# Design review: a nanobody against a HigB family toxin

Target, a bacterial HigB family toxin from a type II toxin-antitoxin system: MRVISKRPLRDFWQRHPEARPALEDWFRKASAVQAHSFAQLRETFGSADYVDGFTLFDVGGNRYRIAAVVHYDGQRLYVRQVMTHAEYDRNHWRRA

Starting nanobody: QVQLQESGGGLVQAGGSLRLSCAASGSSSVIFAIGWYRQAPGKEREFVAGIIFFRTTEYADSVKGRFTISRDNDTVYLQMNSLKPEDTAVYYCAAKAVDLDSDDDPKWYWGQGTQVTVSS

Computed backbone of the complex, before any changes:
Amino acid sequence: MRVISKRPLRDFWQRHPEARPALEDWFRKASAVQAHSFAQLRETFGSADYVDGFTLFDVGGNRYRIAAVVHYDGQRLYVRQVMTHAEYDRNHWRRA
Amino acid sequence: QVQLQESGGGLVQAGGSLRLSCAASGSSSVIFAIGWYRQAPGKEREFVAGIIFFRTTEYADSVKGRFTISRDNDTVYLQMNSLKPEDTAVYYCAAKAVDLDSDDDPKWYWGQGTQVTVSS
Repeated sequence: MRVISKRPLRDFWQRHPEARPALEDWFRKASAVQAHSFAQLRETFGSADYVDGFTLFDVGGNRYRIAAVVHYDGQRLYVRQVMTHAEYDRNHWRRA
Repeated sequence: QVQLQESGGGLVQAGGSLRLSCAASGSSSVIFAIGWYRQAPGKEREFVAGIIFFRTTEYADSVKGRFTISRDNDTVYLQMNSLKPEDTAVYYCAAKAVDLDSDDDPKWYWGQGTQVTVSS
């Protein structure tokens, strides 16, 4: 899929340099995946979850989370936020 | 932007060895593939060896068994053994990468090249 709005990945690893290898690996996988449904997406991202219109990815084990919107018809993935586990637990990523 | 800097070229006798290095840099880029191409005078640039997704290595048939590509973090190496005069060329490091600061599709980036000359 084409990953859109991807600057949050680089901004996050600048704040968290230790996250960069895991985020790069996620980005390579997301860029290469050809999934047409959430079920097919989970074949590549086995711990992915779907909550309130967002697809949530575990990165680096459970240390990091990526919230994204996936448009399967257009093969587009929009990165909304990249978070630590603690930031995700505070649930700020869903605020409108 | 990815910046690629080759080193390790030079003059060597047939049967000898050289090790090329390619240092890749780019604080906002993700590399998907990196490797080596070469161009002899009057010939088209040709693939030599590459690493794809930092897992799969590939080699041109003409160098299999003699050349080895490897990676250590942001540096890619080409160990060239049993060199032949026909290996004489400018060797280029090349990478396919995405710049996370841009909406552009993956692009190929090229180094400036390093001369390898194999004398008989």

The site is mostly helical and strongly basic. Target Trp13 and Phe27 offer aromatic surface amid Arg2, Lys6, Arg7, Arg10, Arg20 and Arg28, which the binder engages mainly through CDR1 and CDR3.

All structures and binding effects here are computed, not measured. Numbering is sequential along each chain and follows no antibody scheme. Each step substitutes binder residues in the reference, the best design so far.

## 1. Phe54→Tyr, Leu100→Phe, Asp101→Arg

In CDR2, Phe54 rests on target Arg28. In CDR3, Leu100 nestles among target Lys6, Leu9, Arg10, Trp13 and Phe27, while Asp101 forms salt bridges with target Arg7 and Arg10. These substitutions yield a much looser predicted binder, with no reliable pose. Charge reversal beside arginines is a plausible cause, as is crowding at position 100.

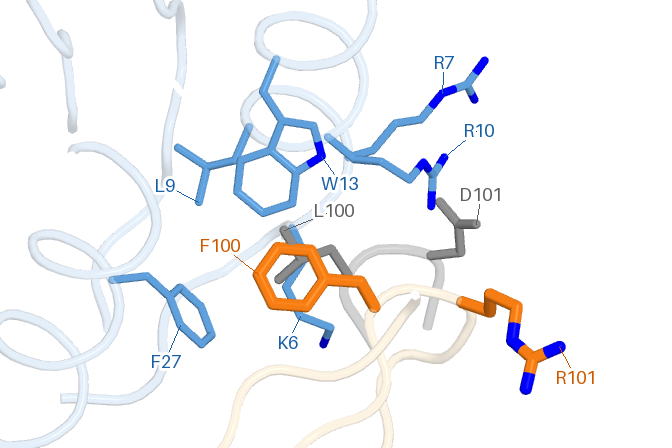
Leu100→Phe and Asp101→Arg, old side chains gray and new orange, with target Arg7, Arg10, Trp13 and Phe27 in blue. Dashes in these pictures mark polar contacts in a single prediction; the description keeps to bonds found in a majority of the models.

## 2. Phe32→Pro, Leu100→Lys, Ser102→Thr

CDR1's Phe32 lies against target Phe27, Arg28 and Ser31, Leu100 meets the aromatic patch, and Ser102 makes a backbone hydrogen bond with target Lys6. The variant is predicted to bind far less strongly. Its placement is uncertain, but losing two hydrophobic side chains could explain the result.

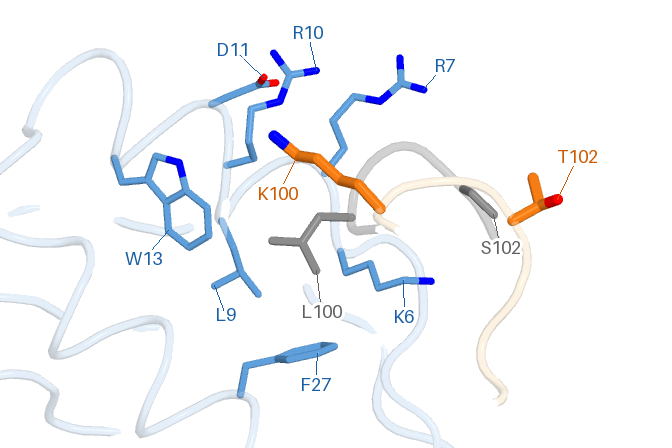
Leu100→Lys and Ser102→Thr, overlaid on the reference pose, with target Lys6, Arg10 and Trp13.

## 3. Ser28→Glu

Binder Ser28, in CDR1, only grazes target Arg10. Relative to the reference, this variant is predicted to bind worse. No dependable pose shows why, but adding an acid near the basic site appears insufficient.

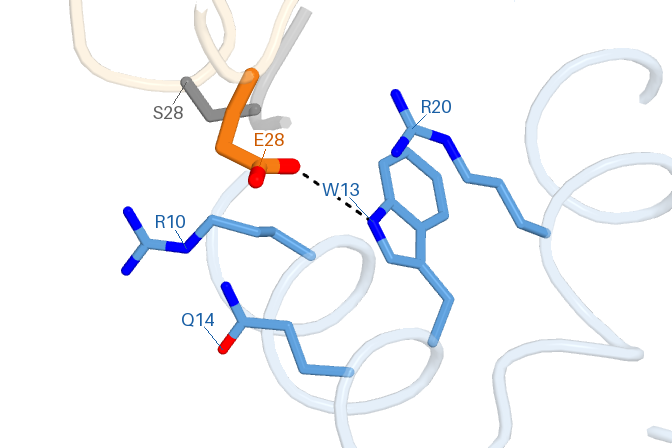
Ser28→Glu with target Arg10, Trp13 and Arg20.

## 4. Asp103→Glu

CDR3's Asp103 makes a backbone hydrogen bond with target Arg2. Lengthening it is expected to disfavor complex formation. Charge is preserved, and without a trustworthy pose the loss remains unexplained.

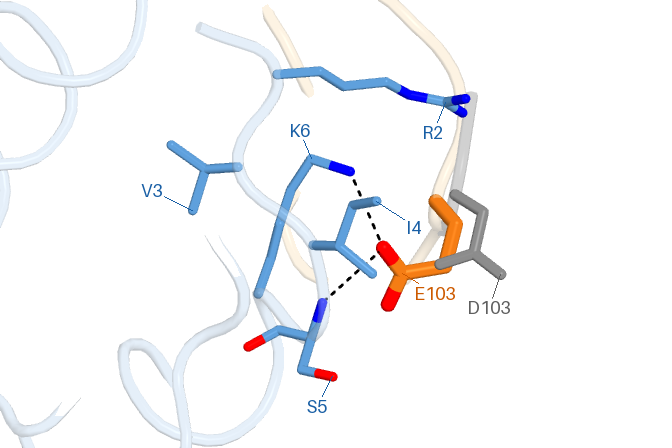
Asp103→Glu with target Arg2, Ser5 and Lys6.

## 5. Gly26→Tyr, Ser28→Tyr, Val98→Trp, Asp104→Trp

Gly26 has a backbone hydrogen bond with target Arg20, and Val98 leans on target Phe27. Ser28 skims target Arg10, as Asp104 does target Arg2 and Lys6. The predicted effect is strongly unfavorable. No clear pose emerges, perhaps because the added rings overcrowd the loops.

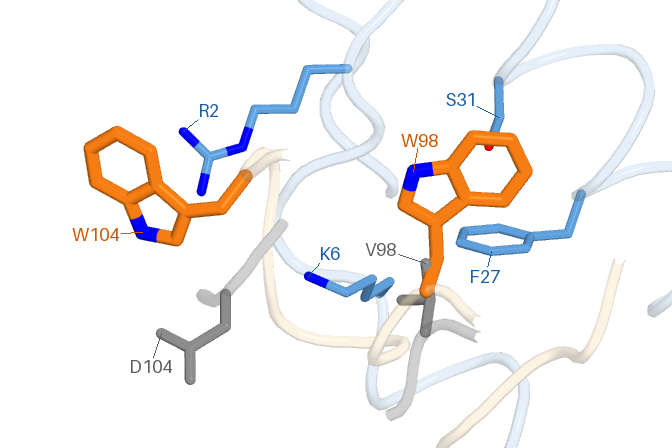
Val98→Trp and Asp104→Trp, overlaid on the reference pose, with target Arg2, Lys6 and Phe27.

## 6. Asp101→Gln

Asp101 pairs with target Arg7 and Arg10. Replacing it with a longer, neutral amide yields a much looser predicted binder. Although the new contacts are uncertain, this isolated substitution suggests that charge pairing here matters greatly.

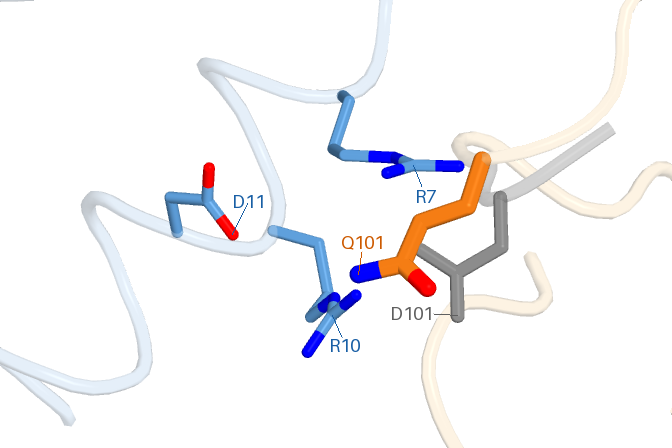
Asp101→Gln, overlaid on the reference pose, with target Arg7 and Arg10.

## 7. Phe32→Glu, Phe54→Glu, Leu100→Glu, Ser102→Trp

Both phenylalanines contact target Arg28, Leu100 covers the aromatic patch, and Ser102 hydrogen-bonds to target Lys6. This variant is expected to bind far less strongly and has no settled pose. Extra negative charge seems a poor replacement for hydrophobic packing, though the tryptophan could also interfere.

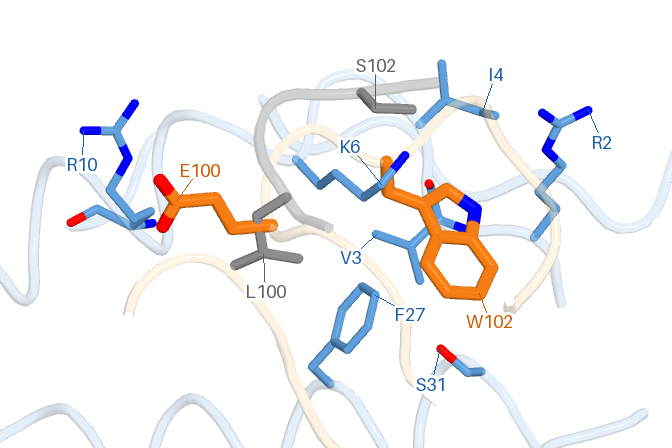
Leu100→Glu and Ser102→Trp, overlaid on the reference pose, with target Lys6, Arg10 and Phe27.

## 8. Asp99→Glu, Ser102→Asp, Asp104→Lys

All three CDR3 residues adjoin target Lys6, Ser102 by a backbone hydrogen bond and the aspartates only lightly. Relative to the reference, the combination is predicted to bind much worse. Its geometry is unresolved; the new lysine may repel target Arg2 and Lys6.

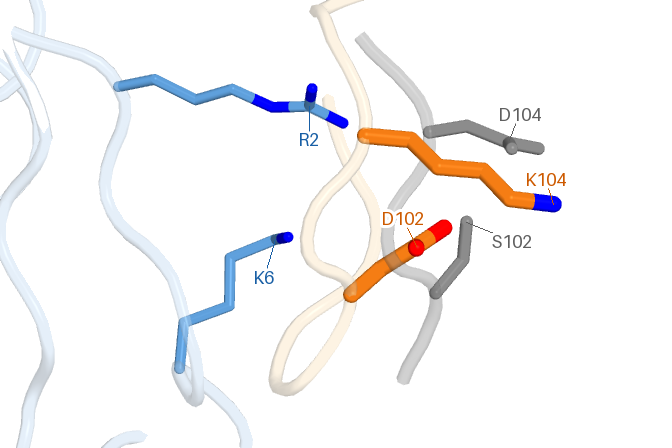
Ser102→Asp and Asp104→Lys, overlaid on the reference pose, with target Arg2 and Lys6.

## 9. Val30→His, Phe54→Gln, Asp101→Gln

CDR1's Val30 sits against target Trp13, Glu24, Phe27 and Arg28, while Phe54 and Asp101 engage target arginines. As modelled, these substitutions strongly disfavor complex formation, leaving no reliable pose. Asp101→Gln could suffice, given step 6, so the others cannot be judged.

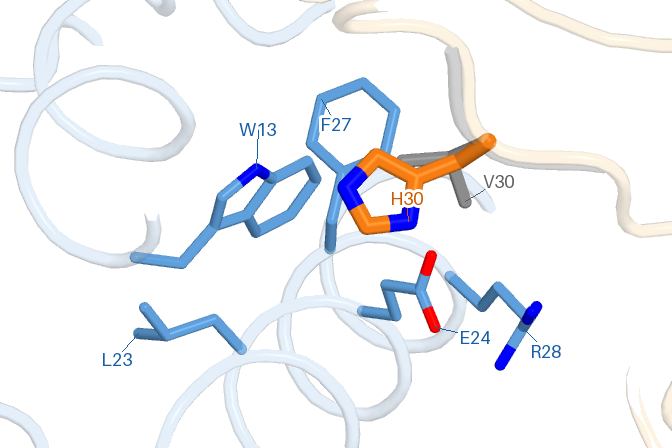
Val30→His, overlaid on the reference pose, with target Trp13, Glu24 and Phe27.

## 10. Ser28→Asn, Phe54→Arg, Ser102→Val

The original residues meet target Arg10, Arg28 and Lys6, respectively. The computed effect is strongly unfavorable. With the pose uncertain, repulsion between binder Arg54 and target Arg28 is only one possible cause.

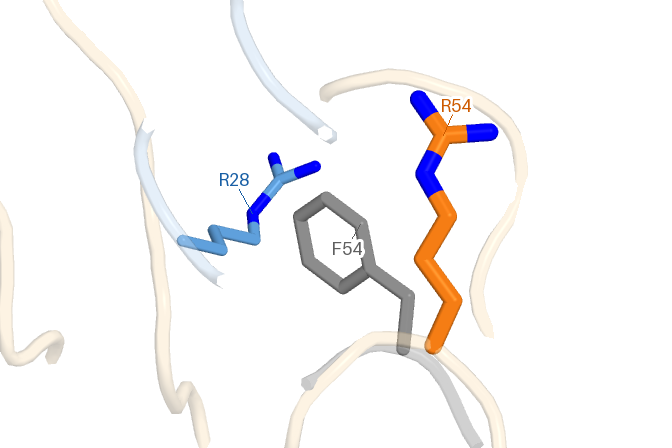
Phe54→Arg, overlaid on the reference pose, with target Arg28.

## 11. Phe53→Tyr, Leu100→Ile, Asp101→Asn

CDR2's Phe53 rests against target Arg28, Leu100 occupies the aromatic patch, and Asp101 supplies its salt bridges. The result is a much looser predicted binder without a clear pose. Losing the acid again seems a likely contributor.

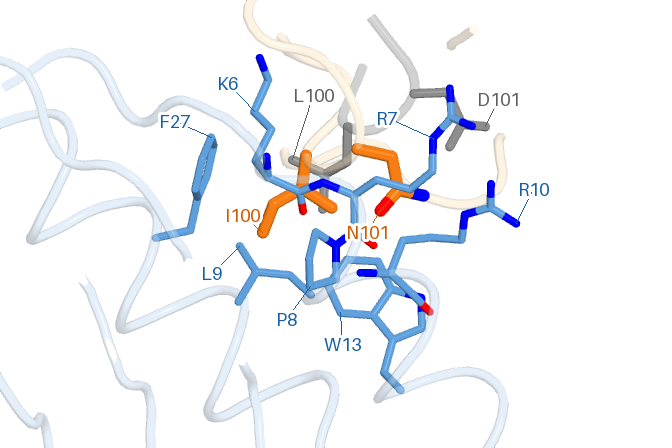
Leu100→Ile and Asp101→Asn, overlaid on the reference pose, with target Arg7, Arg10 and Trp13.

## 12. Asp99→Asn, Leu100→Phe, Asp104→Pro

Both aspartates brush target Lys6, which Leu100 also contacts. The variant is expected to bind far less strongly. It cannot be placed reliably; lost charge, a bulky ring or a constrained backbone could each be responsible.

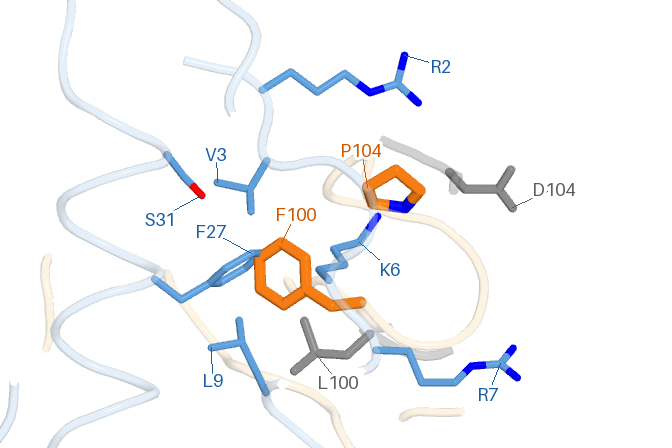
Leu100→Phe and Asp104→Pro, overlaid on the reference pose, with target Arg2, Lys6 and Phe27.

## 13. Phe54→Pro, Ser102→Thr, Asp105→Pro

In the reference, still the starting design, Phe54 contacts target Arg28, Ser102 hydrogen-bonds to target Lys6, and Asp105 grazes target Arg2. The variant is predicted to bind better and becomes the reference.

Thr102 keeps the backbone bond, neither proline touches the target consistently, and binder Asp74 approaches the like-charged target Glu24. These contacts do not explain the gain, though the prolines may stiffen their loops in a useful shape.

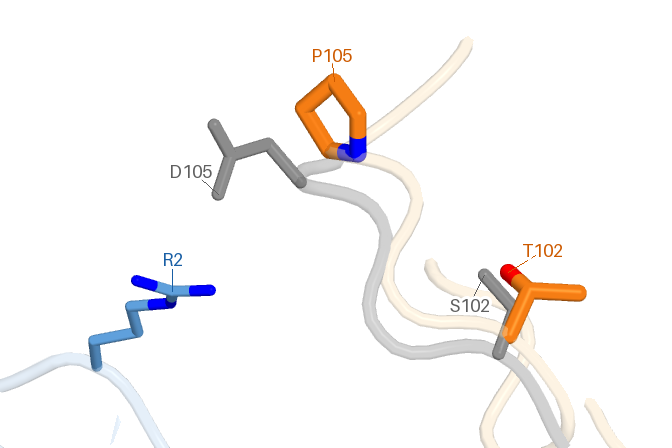
Ser102→Thr and Asp105→Pro with target Arg2.

## 14. Ser28→Asp, Val30→Ile, Ile31→Tyr, Asp103→Glu

Ser28 skims target Arg10, Val30 meets the aromatic patch, and Ile31 has a backbone hydrogen bond with target Arg28. Asp103 now only brushes target Lys6. Together the substitutions are expected to favor complex formation, and all carry forward.

Asp28 forms salt bridges with target Arg10 and Arg20. Glu103 forms one with target Lys6, plus a backbone bond with target Arg2. Ile30 and Tyr31 preserve their predecessors' contacts, and Val98 gains packing against target Lys6. Binder Gly26 and Ser27 lose their backbone bonds, while binder Arg71 no longer lies near target Arg28.

Better charge pairing may explain the gain, but no substitution is isolated. Aspartate may fit position 28 better than glutamate does, and because Asp103→Glu loses alone in step 4, it may depend on context or be offset by its companions.

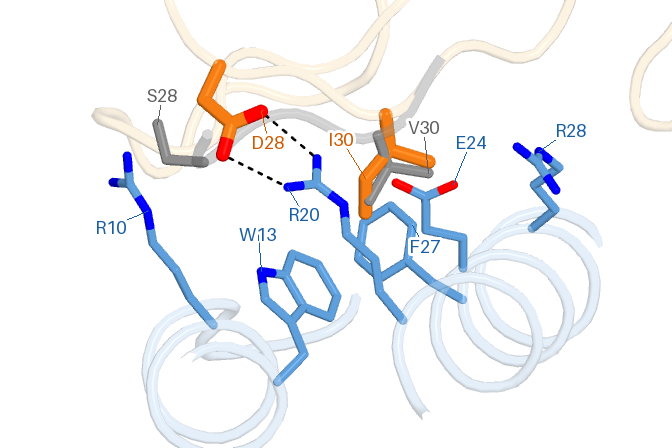
Val30→Ile and Ser28→Asp with target Arg10, Trp13, Arg20 and Phe27.

## 15. Val98→Ala

Val98 lies against target Lys6 and Phe27. Trimming it yields a tighter predicted binder, the new reference. Ala98 keeps both contacts, although binder Ile30 loses touch with target Arg28. A smaller side chain may let CDR3 settle more easily, consistent with the tryptophan-bearing variant's loss in step 5.

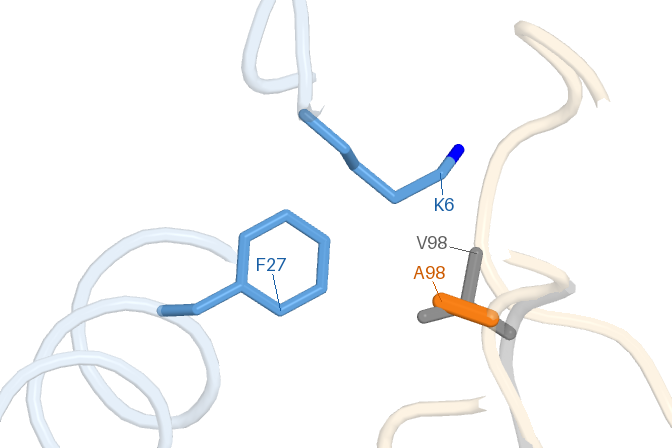
Val98→Ala with target Lys6 and Phe27.

## 16. Asp28→Ser, Phe53→Leu, Ala98→Val

Asp28 now pairs with target Arg20, Phe53 contacts target Arg28, and Ala98 meets target Lys6 and Phe27. The predicted effect is strongly unfavorable, with no dependable pose. Undoing step 15 probably contributes, and removing the acid and the ring may add to the cost.

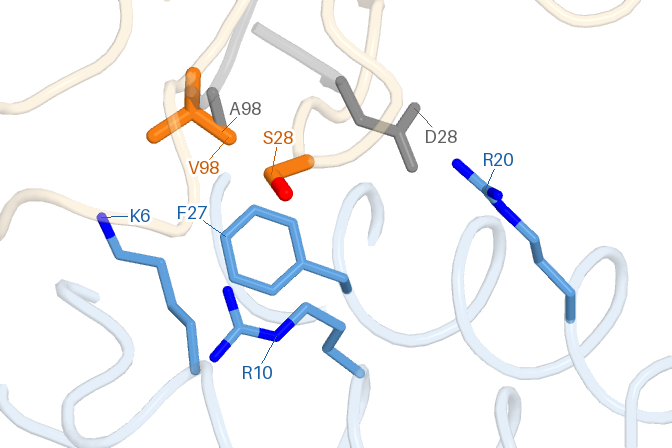
Ala98→Val and Asp28→Ser with target Lys6, Arg10, Arg20 and Phe27.

## 17. Asp101→Tyr, Thr102→Asn, Glu103→Ser

Asp101 pairs with target Arg10, while Thr102 and Glu103 make backbone bonds with target Lys6 and Arg2. The variant is predicted to bind far less strongly. Both backbone bonds survive, but Tyr101 merely rests against target Arg10, and binder Ser29 loses its bond to target Arg20. Lost negative charge is the likely cost.

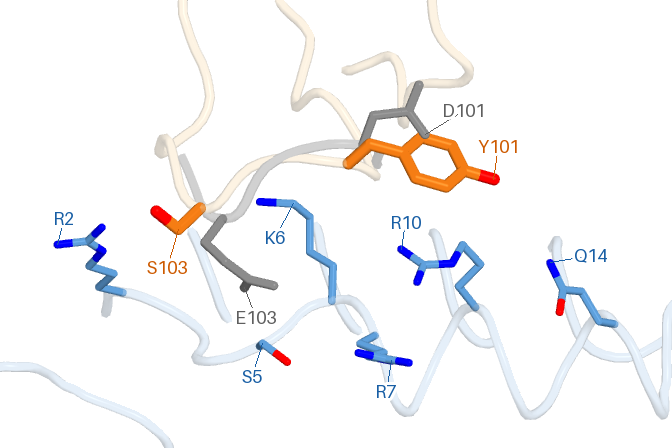
Glu103→Ser and Asp101→Tyr with target Arg2, Lys6 and Arg10.

## 18. Phe53→Tyr

Phe53 lies against target Arg28. The variant is expected to bind about the same as the reference, which stays unchanged. Tyr53 keeps the contact, suggesting that the hydroxyl adds little.

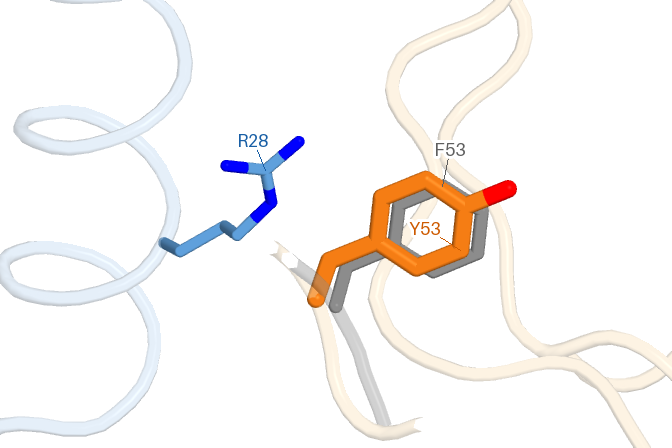
Phe53→Tyr with target Arg28.

## The final design and what the target favors

The best design combines steps 13, 14 and 15 and is predicted to bind far better than the start, with a confidently modelled interface.

Final sequence: QVQLQESGGGLVQAGGSLRLSCAASGSDSIYFAIGWYRQAPGKEREFVAGIIFPRTTEYADSVKGRFTISRDNDTVYLQMNSLKPEDTAVYYCAAKAADLDTEDPPKWYWGQGTQVTVSS

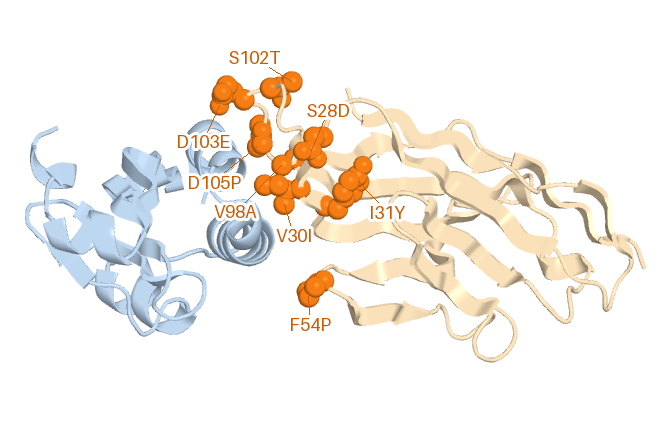
The final complex, target pale blue and binder pale orange, with side chains that differ from the start as orange spheres.

The predictions favor a hydrophobic center bordered by well-placed acids. Binder Ile30, Phe32 and Leu100 cover the patch formed by target Trp13 and Phe27, alanine beats valine at position 98, and either phenylalanine or tyrosine at position 53 suits target Arg28. Among the acids, Asp101 opposite target Arg10 has the clearest support, while Asp28 opposite target Arg20 is supported only in combination. Backbone hydrogen bonds at binder positions 29, 31, 100 and 102–104 complete the interface, so loop shape probably matters too.

The predictions argue against neutralizing Asp101 or enlarging Ala98. More tentatively, since the evidence comes from combined substitutions, they discourage replacing Leu100 or Phe32, trading hydrophobic contacts for acids, and adding positive charge opposite this basic surface.